Designing a nanobody against phosphoribosyl-AMP cyclohydrolase

A leucine near the end of a helix in bacterial phosphoribosyl-AMP cyclohydrolase offers a binder both a hydrophobic side chain to lean against and a backbone to hydrogen-bond with. The starting nanobody meets it with its CDR3 loop.

Target sequence: MTHDEIDLERLVKFNSDGLVPAIVQDSTNNEVLMMAWMNLESLRLTLSSGRTWFYSRSRQELWAKGDTSGAIQEVMSLLYDCDGDTLLIKVIQRGSGACHTGNYSCFYRDLIADSKMAS

Starting nanobody: EVQLLESGGGLVQAGDSLRLSCAASGRPLSNYSMGWFRQAPGKEREFVAAISRLLGTTYYADSVKGRFTISRDNAKNTVYLQMNSLKPEDTAIYYCAASIAYLLDDPDDESIYNYWGQGTQVTVSS

Here is the predicted structure of the unmutated complex.
Amino acid sequence: MTHDEIDLERLVKFNSDGLVPAIVQDSTNNEVLMMAWMNLESLRLTLSSGRTWFYSRSRQELWAKGDTSGAIQEVMSLLYDCDGDTLLIKVIQRGSGACHTGNYSCFYRDLIADSKMAS
Amino acid sequence: EVQLLESGGGLVQAGDSLRLSCAASGRPLSNYSMGWFRQAPGKEREFVAAISRLLGTTYYADSVKGRFTISRDNAKNTVYLQMNSLKPEDTAIYYCAASIAYLLDDPDDESIYNYWGQGTQVTVSS
């Protein structure tokens, strides 16, 4: 069988560590869900599986979002910015949400309010 | 969720042609890679043809190459399977399937297809 081939490196500018940041957005309500890093392999896995794959810098490994929790992110569109160094991935978020803390979005903590309480 | 409905099956003689249609509802077909599978009585379901979401690359099982053509019409939200020079061994229930994958690394792997139709019967008499 013949496989699809695409030359992503002509369009996407990976940084010196071979990574590109990816913003993940809910395709139905435009809520920003999370940000994570991708290398070329995780981007290709994202395309071939239709669900988000990322690269963990701390664990130095690929990971498929939602494999354990069922919080799979199905890719509806995949955009890149004008400089080609940031991705926007619009998804249908399955399961309870994008954040390991249980929140639908990882962006739920208020930096200013929390900094006042900490001081 | 996308719902898939096959049509166009029937009884034909060897050498005839048929066109199967798979109409999608609920979601645009442009969001999916599409495949056709078939299952003959007493056999496992097998791959027939696929068309990728990203590039529209077409894939065919060896047994149908040169006789079958997969195509899509996004405006009608429909994928087609044109079946020419039909043989008795083409007798099967034909299933339409949709995958969220942009690329089809293994178009014959049923596990990559997320949504399936109920099938349409094709019977080819000798």
């Amino acid at each position: 069988m013949t496989h699809d081939e695409i030359d992503l490196e002509r369009l996407v500018k990976f940084n010196s560590d071979g990574l590109v940041p990816a913003i993940v957005q809910d395709s139905t309500n435009n809520e920003v869900l999370m940000m994570a890093w991708m290398n070329l392999e995780s981007l290709r896995l994202t395309l071939s599986s239709g669900r988000t794959w990322f690269y963990s810098r701390s664990r130095q490994e690929l990971w498929a979002k939602g494999d354990t929790s069922g919080a799979i992110q199905e890719v509806m569109s995949l955009l890149y910015d004008c400089d080609g160094d940031t991705l926007l991935i619009k998804v249908i978020q399955r399961g309870s949400g994008a954040c390991h803390t249980g929140n639908y979005s990882c962006f739920y903590r208020d930096l200013i309010a929390d900094s006042k309480m900490a001081s | 969720e996308v719902q898939l409905l096959e049509s166009g099956g029937g009884l034909v003689q060897a050498g005839d042609s048929l066109r199967l249609s798979c109409a999608a509802s609920g979601r645009p077909l442009s969001n999916y890679s599409m495949g056709w599978f078939r299952q003959a009585p007493g056999k496992e379901r097998e791959f027939v043809a696929a068309i990728s979401r990203l590039l529209g690359t077409t894939y065919y099982a060896d047994s149908v190459k040169g006789r079958f053509t997969i195509s899509r019409d996004n405006a009608k939200n429909t994928v087609y399977l044109q079946m020419n020079s039909l043989k008795p061994e083409d007798t099967a229930i034909y299933y339409c399937a949709a995958s969220i994958a942009y690329l089809l690394d293994d178009p014959d792997d049923e596990s990559i297809y997320n949504y399936w139709g109920q099938g349409t019967q094709v019977t080819v008499s000798s």

Numbering is sequential along each chain, with no antibody scheme. All structures and effects come from a prediction model and its rating of the interface, and none is confirmed by experiment.

That leucine is the target's Leu47. Around it, CDR3 spans the helix end and a neighbouring strand, while CDR2 reaches the target's N-terminal segment, notably Asp4. Each design is made from and compared with the baseline, the best design so far.

1. What does A101V do where CDR3 rests against the target's helix? It scores about level with the baseline and is not adopted. Valine lies against the target's Ser48 and Ser49 as alanine does, although the binder's Asp105 loses its hydrogen bond to Ser48. The extra methyl groups appear to be tolerated without net benefit.

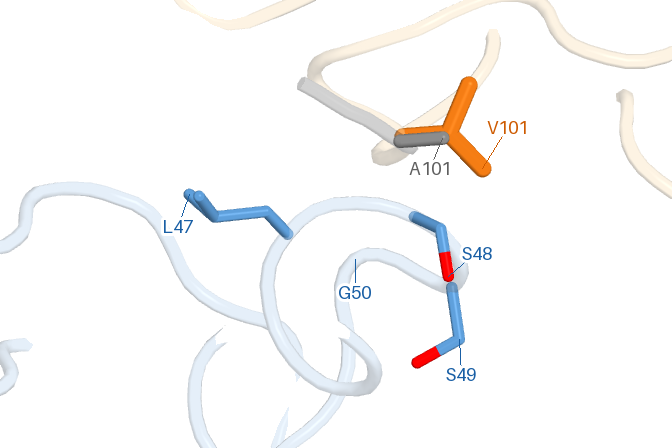
A101V is shown with the old side chain in gray, the new one in orange and target residues Leu47 to Gly50 in blue. Throughout, dashed lines are the polar contacts of just the one model drawn; the text follows the consensus of the predictions, so the two can differ.

2. How does a negative charge fare at the same position, with A101E? The modelled interface deteriorates. Alanine sits against the target's serines, whereas the glutamate design has no reliable placement. A long, charged side chain may be hard to fit and keep hydrated here.

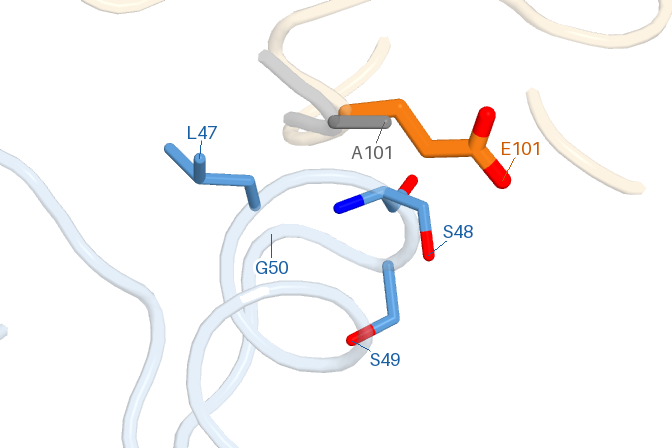
A101E is shown beside target residues Leu47 to Gly50.

3. What about an aromatic ring, with A101Y? This design scores far below the baseline. Its position on the target is uncertain, so its contacts cannot be read, but tyrosine probably needs more room than alanine occupies against the helix.

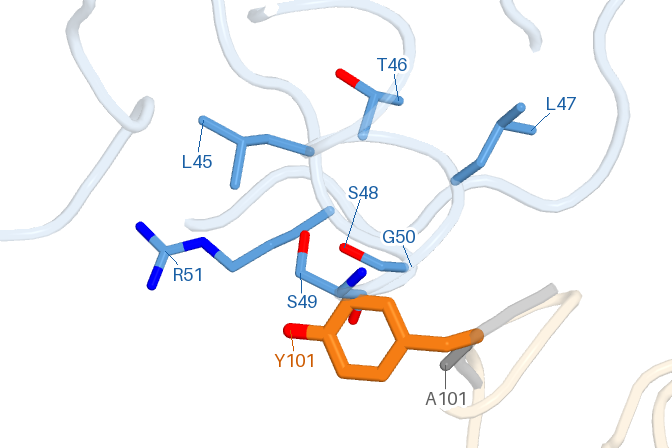
A101Y is laid onto the baseline's pose, with target residues Leu45 to Arg51.

4. How does the loop respond to A101P? It comes out behind in the prediction, with no dependable binding geometry. Proline is compact, but it restricts the backbone and removes an amide hydrogen, which could disturb the adjacent binder residues that pair with the target's Leu47. Alanine stays.

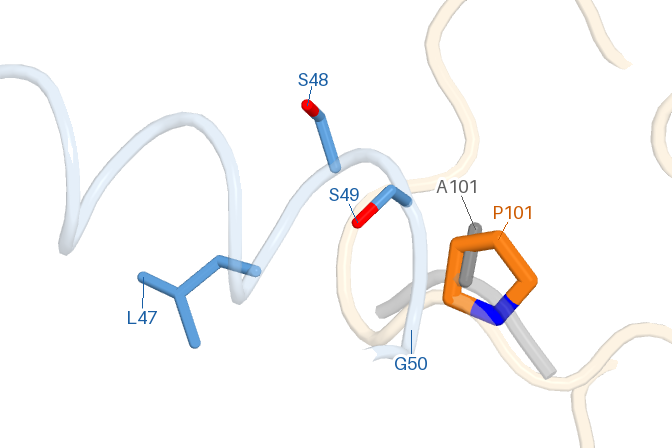
A101P appears with target residues Leu47 to Gly50.

5. What happens with L104Y, farther along CDR3? The substitution is predicted to diminish binding and is dropped. Leucine only grazes the target's His3 and Asp4, yet the tyrosine design cannot be placed with confidence. Such light contacts do not explain the loss, though leucine might help shape the loop.

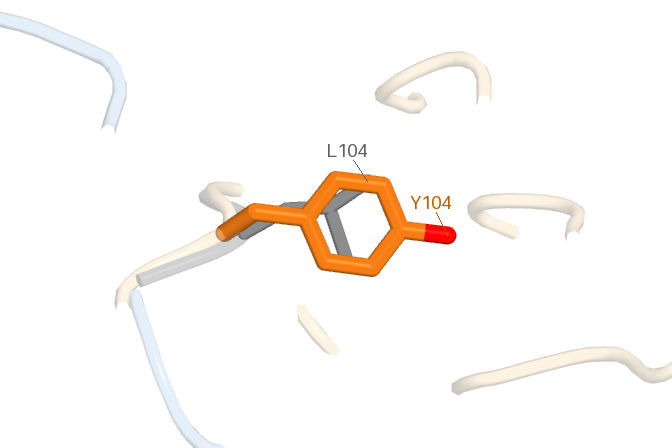
L104Y is shown with no target residue near enough to draw.

6. What comes of putting a positive charge into CDR2 with S52K? The design scores below the baseline. The binder's Ser52 hydrogen-bonds to the target's Asp4, and although lysine could in principle pair with that acid, no trustworthy arrangement emerges. Lysine may be too long for a gap that serine already spans.

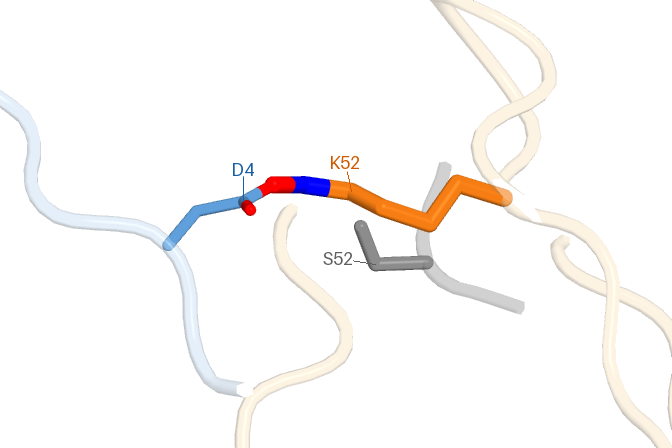
S52K is shown with the target's Asp4.

7. What is the effect of removing a hydroxyl from CDR3 with Y102F? The modelled interface improves, and this design becomes the baseline. Phenylalanine keeps the packing against the target's Leu47 and Val75 and the main-chain hydrogen bond with Leu47. The hydroxyl's bond to the backbone of the target's Met76 disappears, and the binder's Ala101 eases away from the helix serines. Perhaps that bond does not repay the cost of burying a polar group beside hydrophobic side chains.

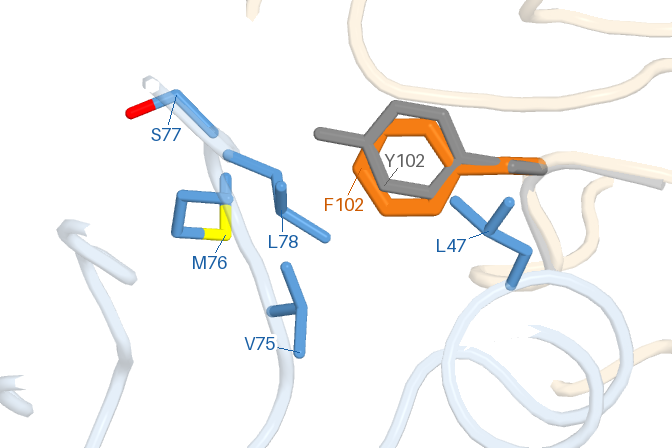
Y102F is shown with target residues Leu47 and Val75 to Leu78.

8. How does arginine do in CDR2, with S52R? It comes out behind in the prediction, so serine stays. Arginine replaces the hydrogen bond to the target's Asp4 with a salt bridge, and the binder's Arg27 and Asp108 gain packing against the target's Ile92 and Met1, respectively. However, the binder's Leu55 stops packing against Asp4, its Thr57 loses a hydrogen bond to that residue, and its Tyr59 loses a bond to the Asp4 backbone. The long side chain seems to cost its neighbours more than the salt bridge returns.

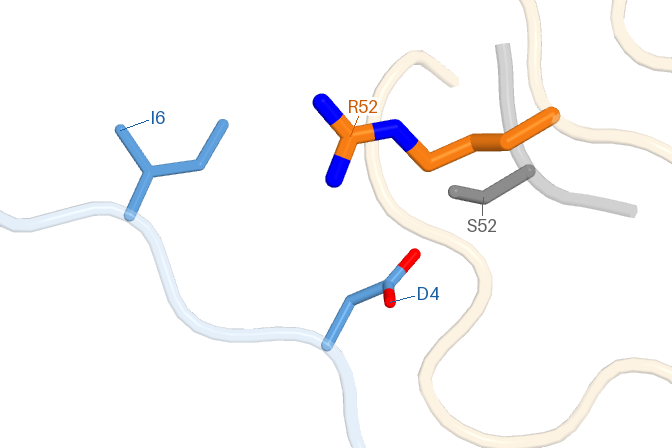
S52R appears with the target's Asp4 and Ile6.

9. What does Y32F do in CDR1? It scores above the baseline and is carried forward with Y102F. Neither ring makes lasting contact with the target. Elsewhere, the binder's Arg27 gains a salt bridge to the target's Glu74 and its Leu103 settles against the target's Ile6, while its Arg53 loses a hydrogen bond to the backbone of the target's Val75. The benefit is presumably indirect, through a shift in how the loops sit.

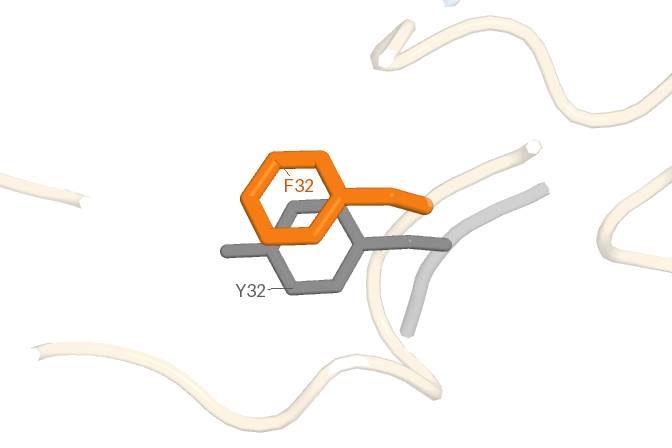
Y32F is shown with no target residue within drawing range.

10. What follows when S52T and T57I enter CDR2 together? The pair is predicted to boost binding, and both join the baseline. The original residues each hydrogen-bond to the target's Asp4. Now the binder's Thr52 has no persistent target contact, and its Ile57 only brushes the target's His3 and Glu5. The binder's Arg53 also loses its bond to the backbone of the target's Met76, and its Leu54 leaves the target's Ile6. These losses do not explain the gain, and neither substitution can be credited alone.

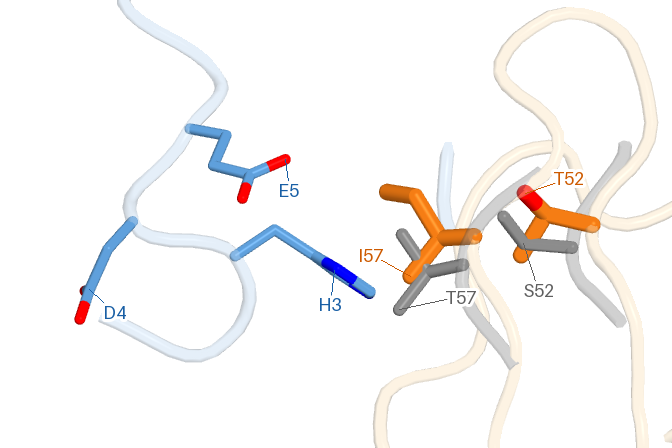
S52T and T57I are shown with the target's His3, Asp4 and Glu5.

11. How does A101Y behave on this updated baseline? The modelled interface deteriorates sharply. Alanine at this stage touches the target's Ser48, while the tyrosine design again finds no convincing placement. A large loss in both backgrounds suggests a local limit on space.

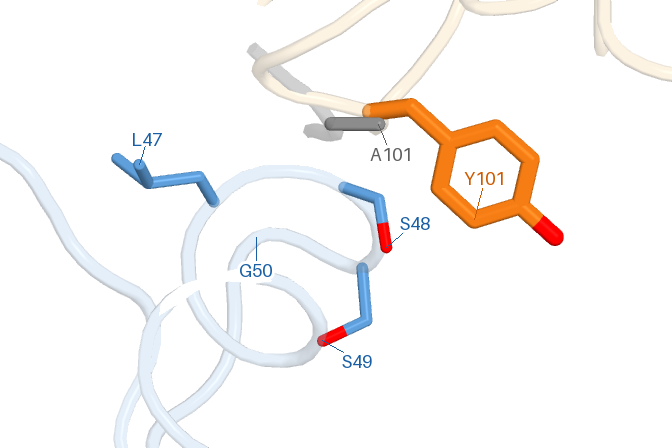
A101Y is shown beside target residues Leu47 to Gly50.

12. What results from trimming CDR3 with I100V and Y115F? The design scores below the baseline, and neither substitution is kept. Valine still meets the target's Gly50 and Glu74, as isoleucine does, while phenylalanine gives up tyrosine's faint contact with the target's Arg94. Either a smaller packing surface or the missing hydroxyl could be responsible.

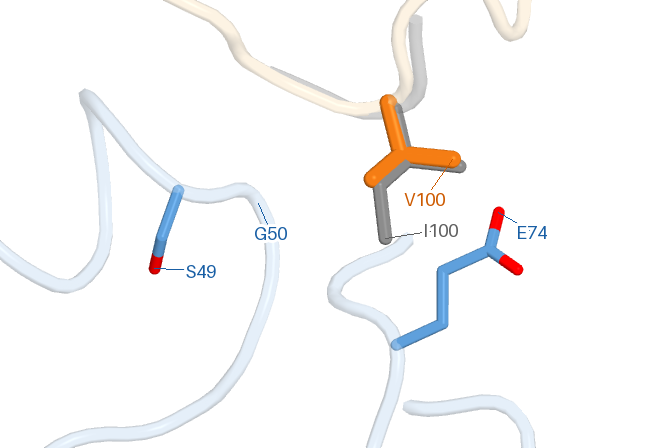
I100V appears with the target's Ser49, Gly50 and Glu74.

13. What does reversing a CDR3 charge with D105R do? It is predicted to diminish binding. Aspartate lightly touches the target's Thr2, His3 and Ser48, whereas arginine presses against Ser48. That closer contact does not account for the loss, which may reflect the added length or the altered charge.

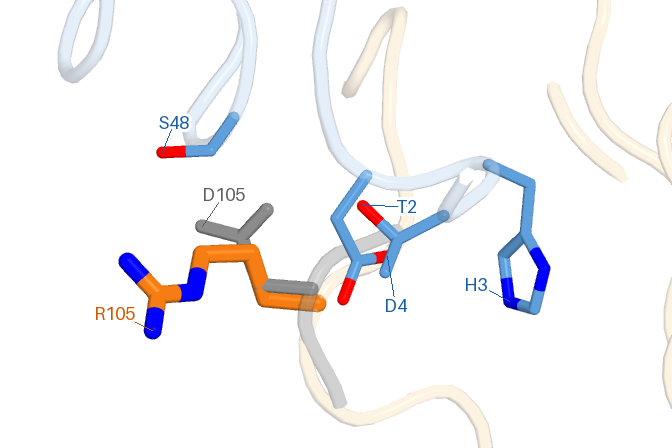
D105R is shown with the target's Thr2, His3, Asp4 and Ser48.

14. How does R53W fare in CDR2? It comes out far behind in the prediction. Arginine by now only skims the target's Val75 and Met76, and the tryptophan design has no well-defined position. A rigid, broad ring may not fit beside this strand as a flexible chain does, so arginine stays.

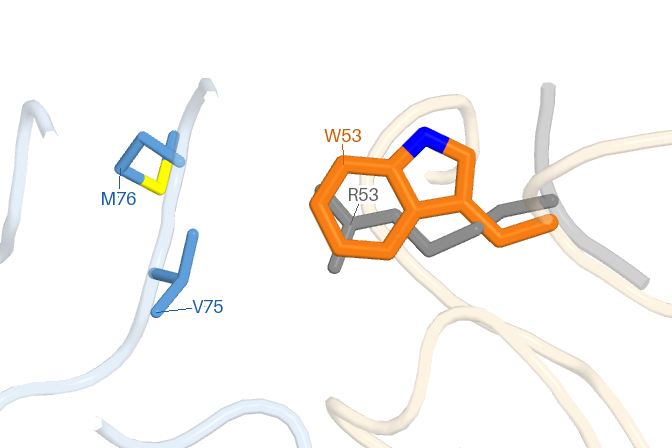
R53W is shown with the target's Val75 and Met76.

15. What happens when D105F puts a hydrophobic ring into CDR3? The design scores far below the baseline and is not kept. In place of aspartate's glancing contacts, phenylalanine lies against the target's His3 and Ser48, and its backbone hydrogen-bonds to His3. The contacts alone do not explain the drop. Together with D105R, it suggests that a short, acidic residue suits this part of the loop.

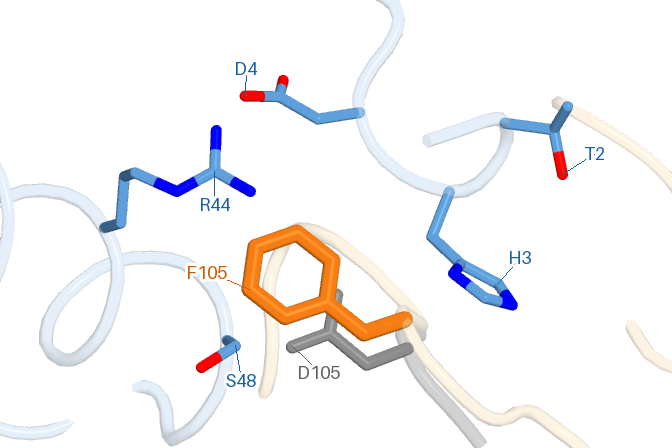
D105F appears with the target's Thr2, His3, Asp4, Arg44 and Ser48.

The best design overall is design 10, which carries Y32F, S52T, T57I and Y102F. It scores far above the starting nanobody, and its interface is predicted with confidence.

Final nanobody: EVQLLESGGGLVQAGDSLRLSCAASGRPLSNFSMGWFRQAPGKEREFVAAITRLLGITYYADSVKGRFTISRDNAKNTVYLQMNSLKPEDTAIYYCAASIAFLLDDPDDESIYNYWGQGTQVTVSS

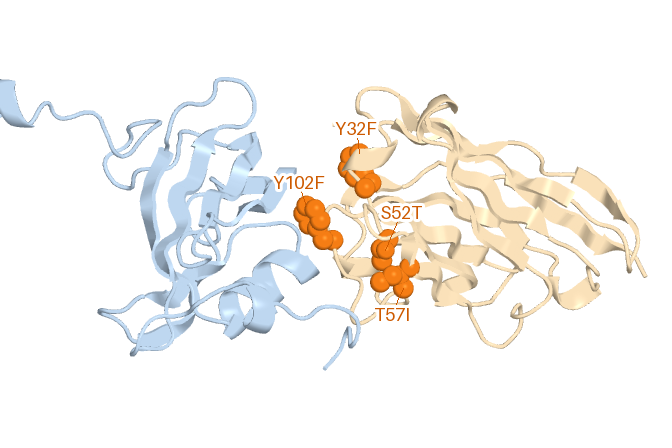
The final complex shows the target in pale blue and the binder in pale orange, with side chains that differ from the start as orange spheres.

Against this target, the predictions favor an interface carried by binder positions 100 to 103. Phe102 and Leu103 bond backbone to backbone with the target's Leu47, while their hydrophobic side chains cover the target's Leu47, Val75 and Ile6. At 102, phenylalanine is preferred to tyrosine. The binder's Ile100 supplies aliphatic packing against the target's Gly50 and Glu74, and position 101 does best with a small residue, alanine or valine, against the target's Ser48.

On the flanks, the binder's Arg27 pairs with the target's Glu74 despite the like charge of the target's Arg94 nearby, and the binder's Tyr59 rests on the target's His3, though neither binder position is varied here. The predictions also favor the binder's Phe32 and its combination of Thr52 with Ile57, which make little direct contact.

They disfavor tyrosine, glutamate or proline at binder position 101, long basic side chains at 52, tryptophan at 53, tyrosine at 104, arginine or phenylalanine at 105, and I100V combined with Y115F. Overall, they favor keeping the compact hydrophobic patch of CDR3 on the target's Leu47 and avoiding large new side chains around it, even those that add contacts.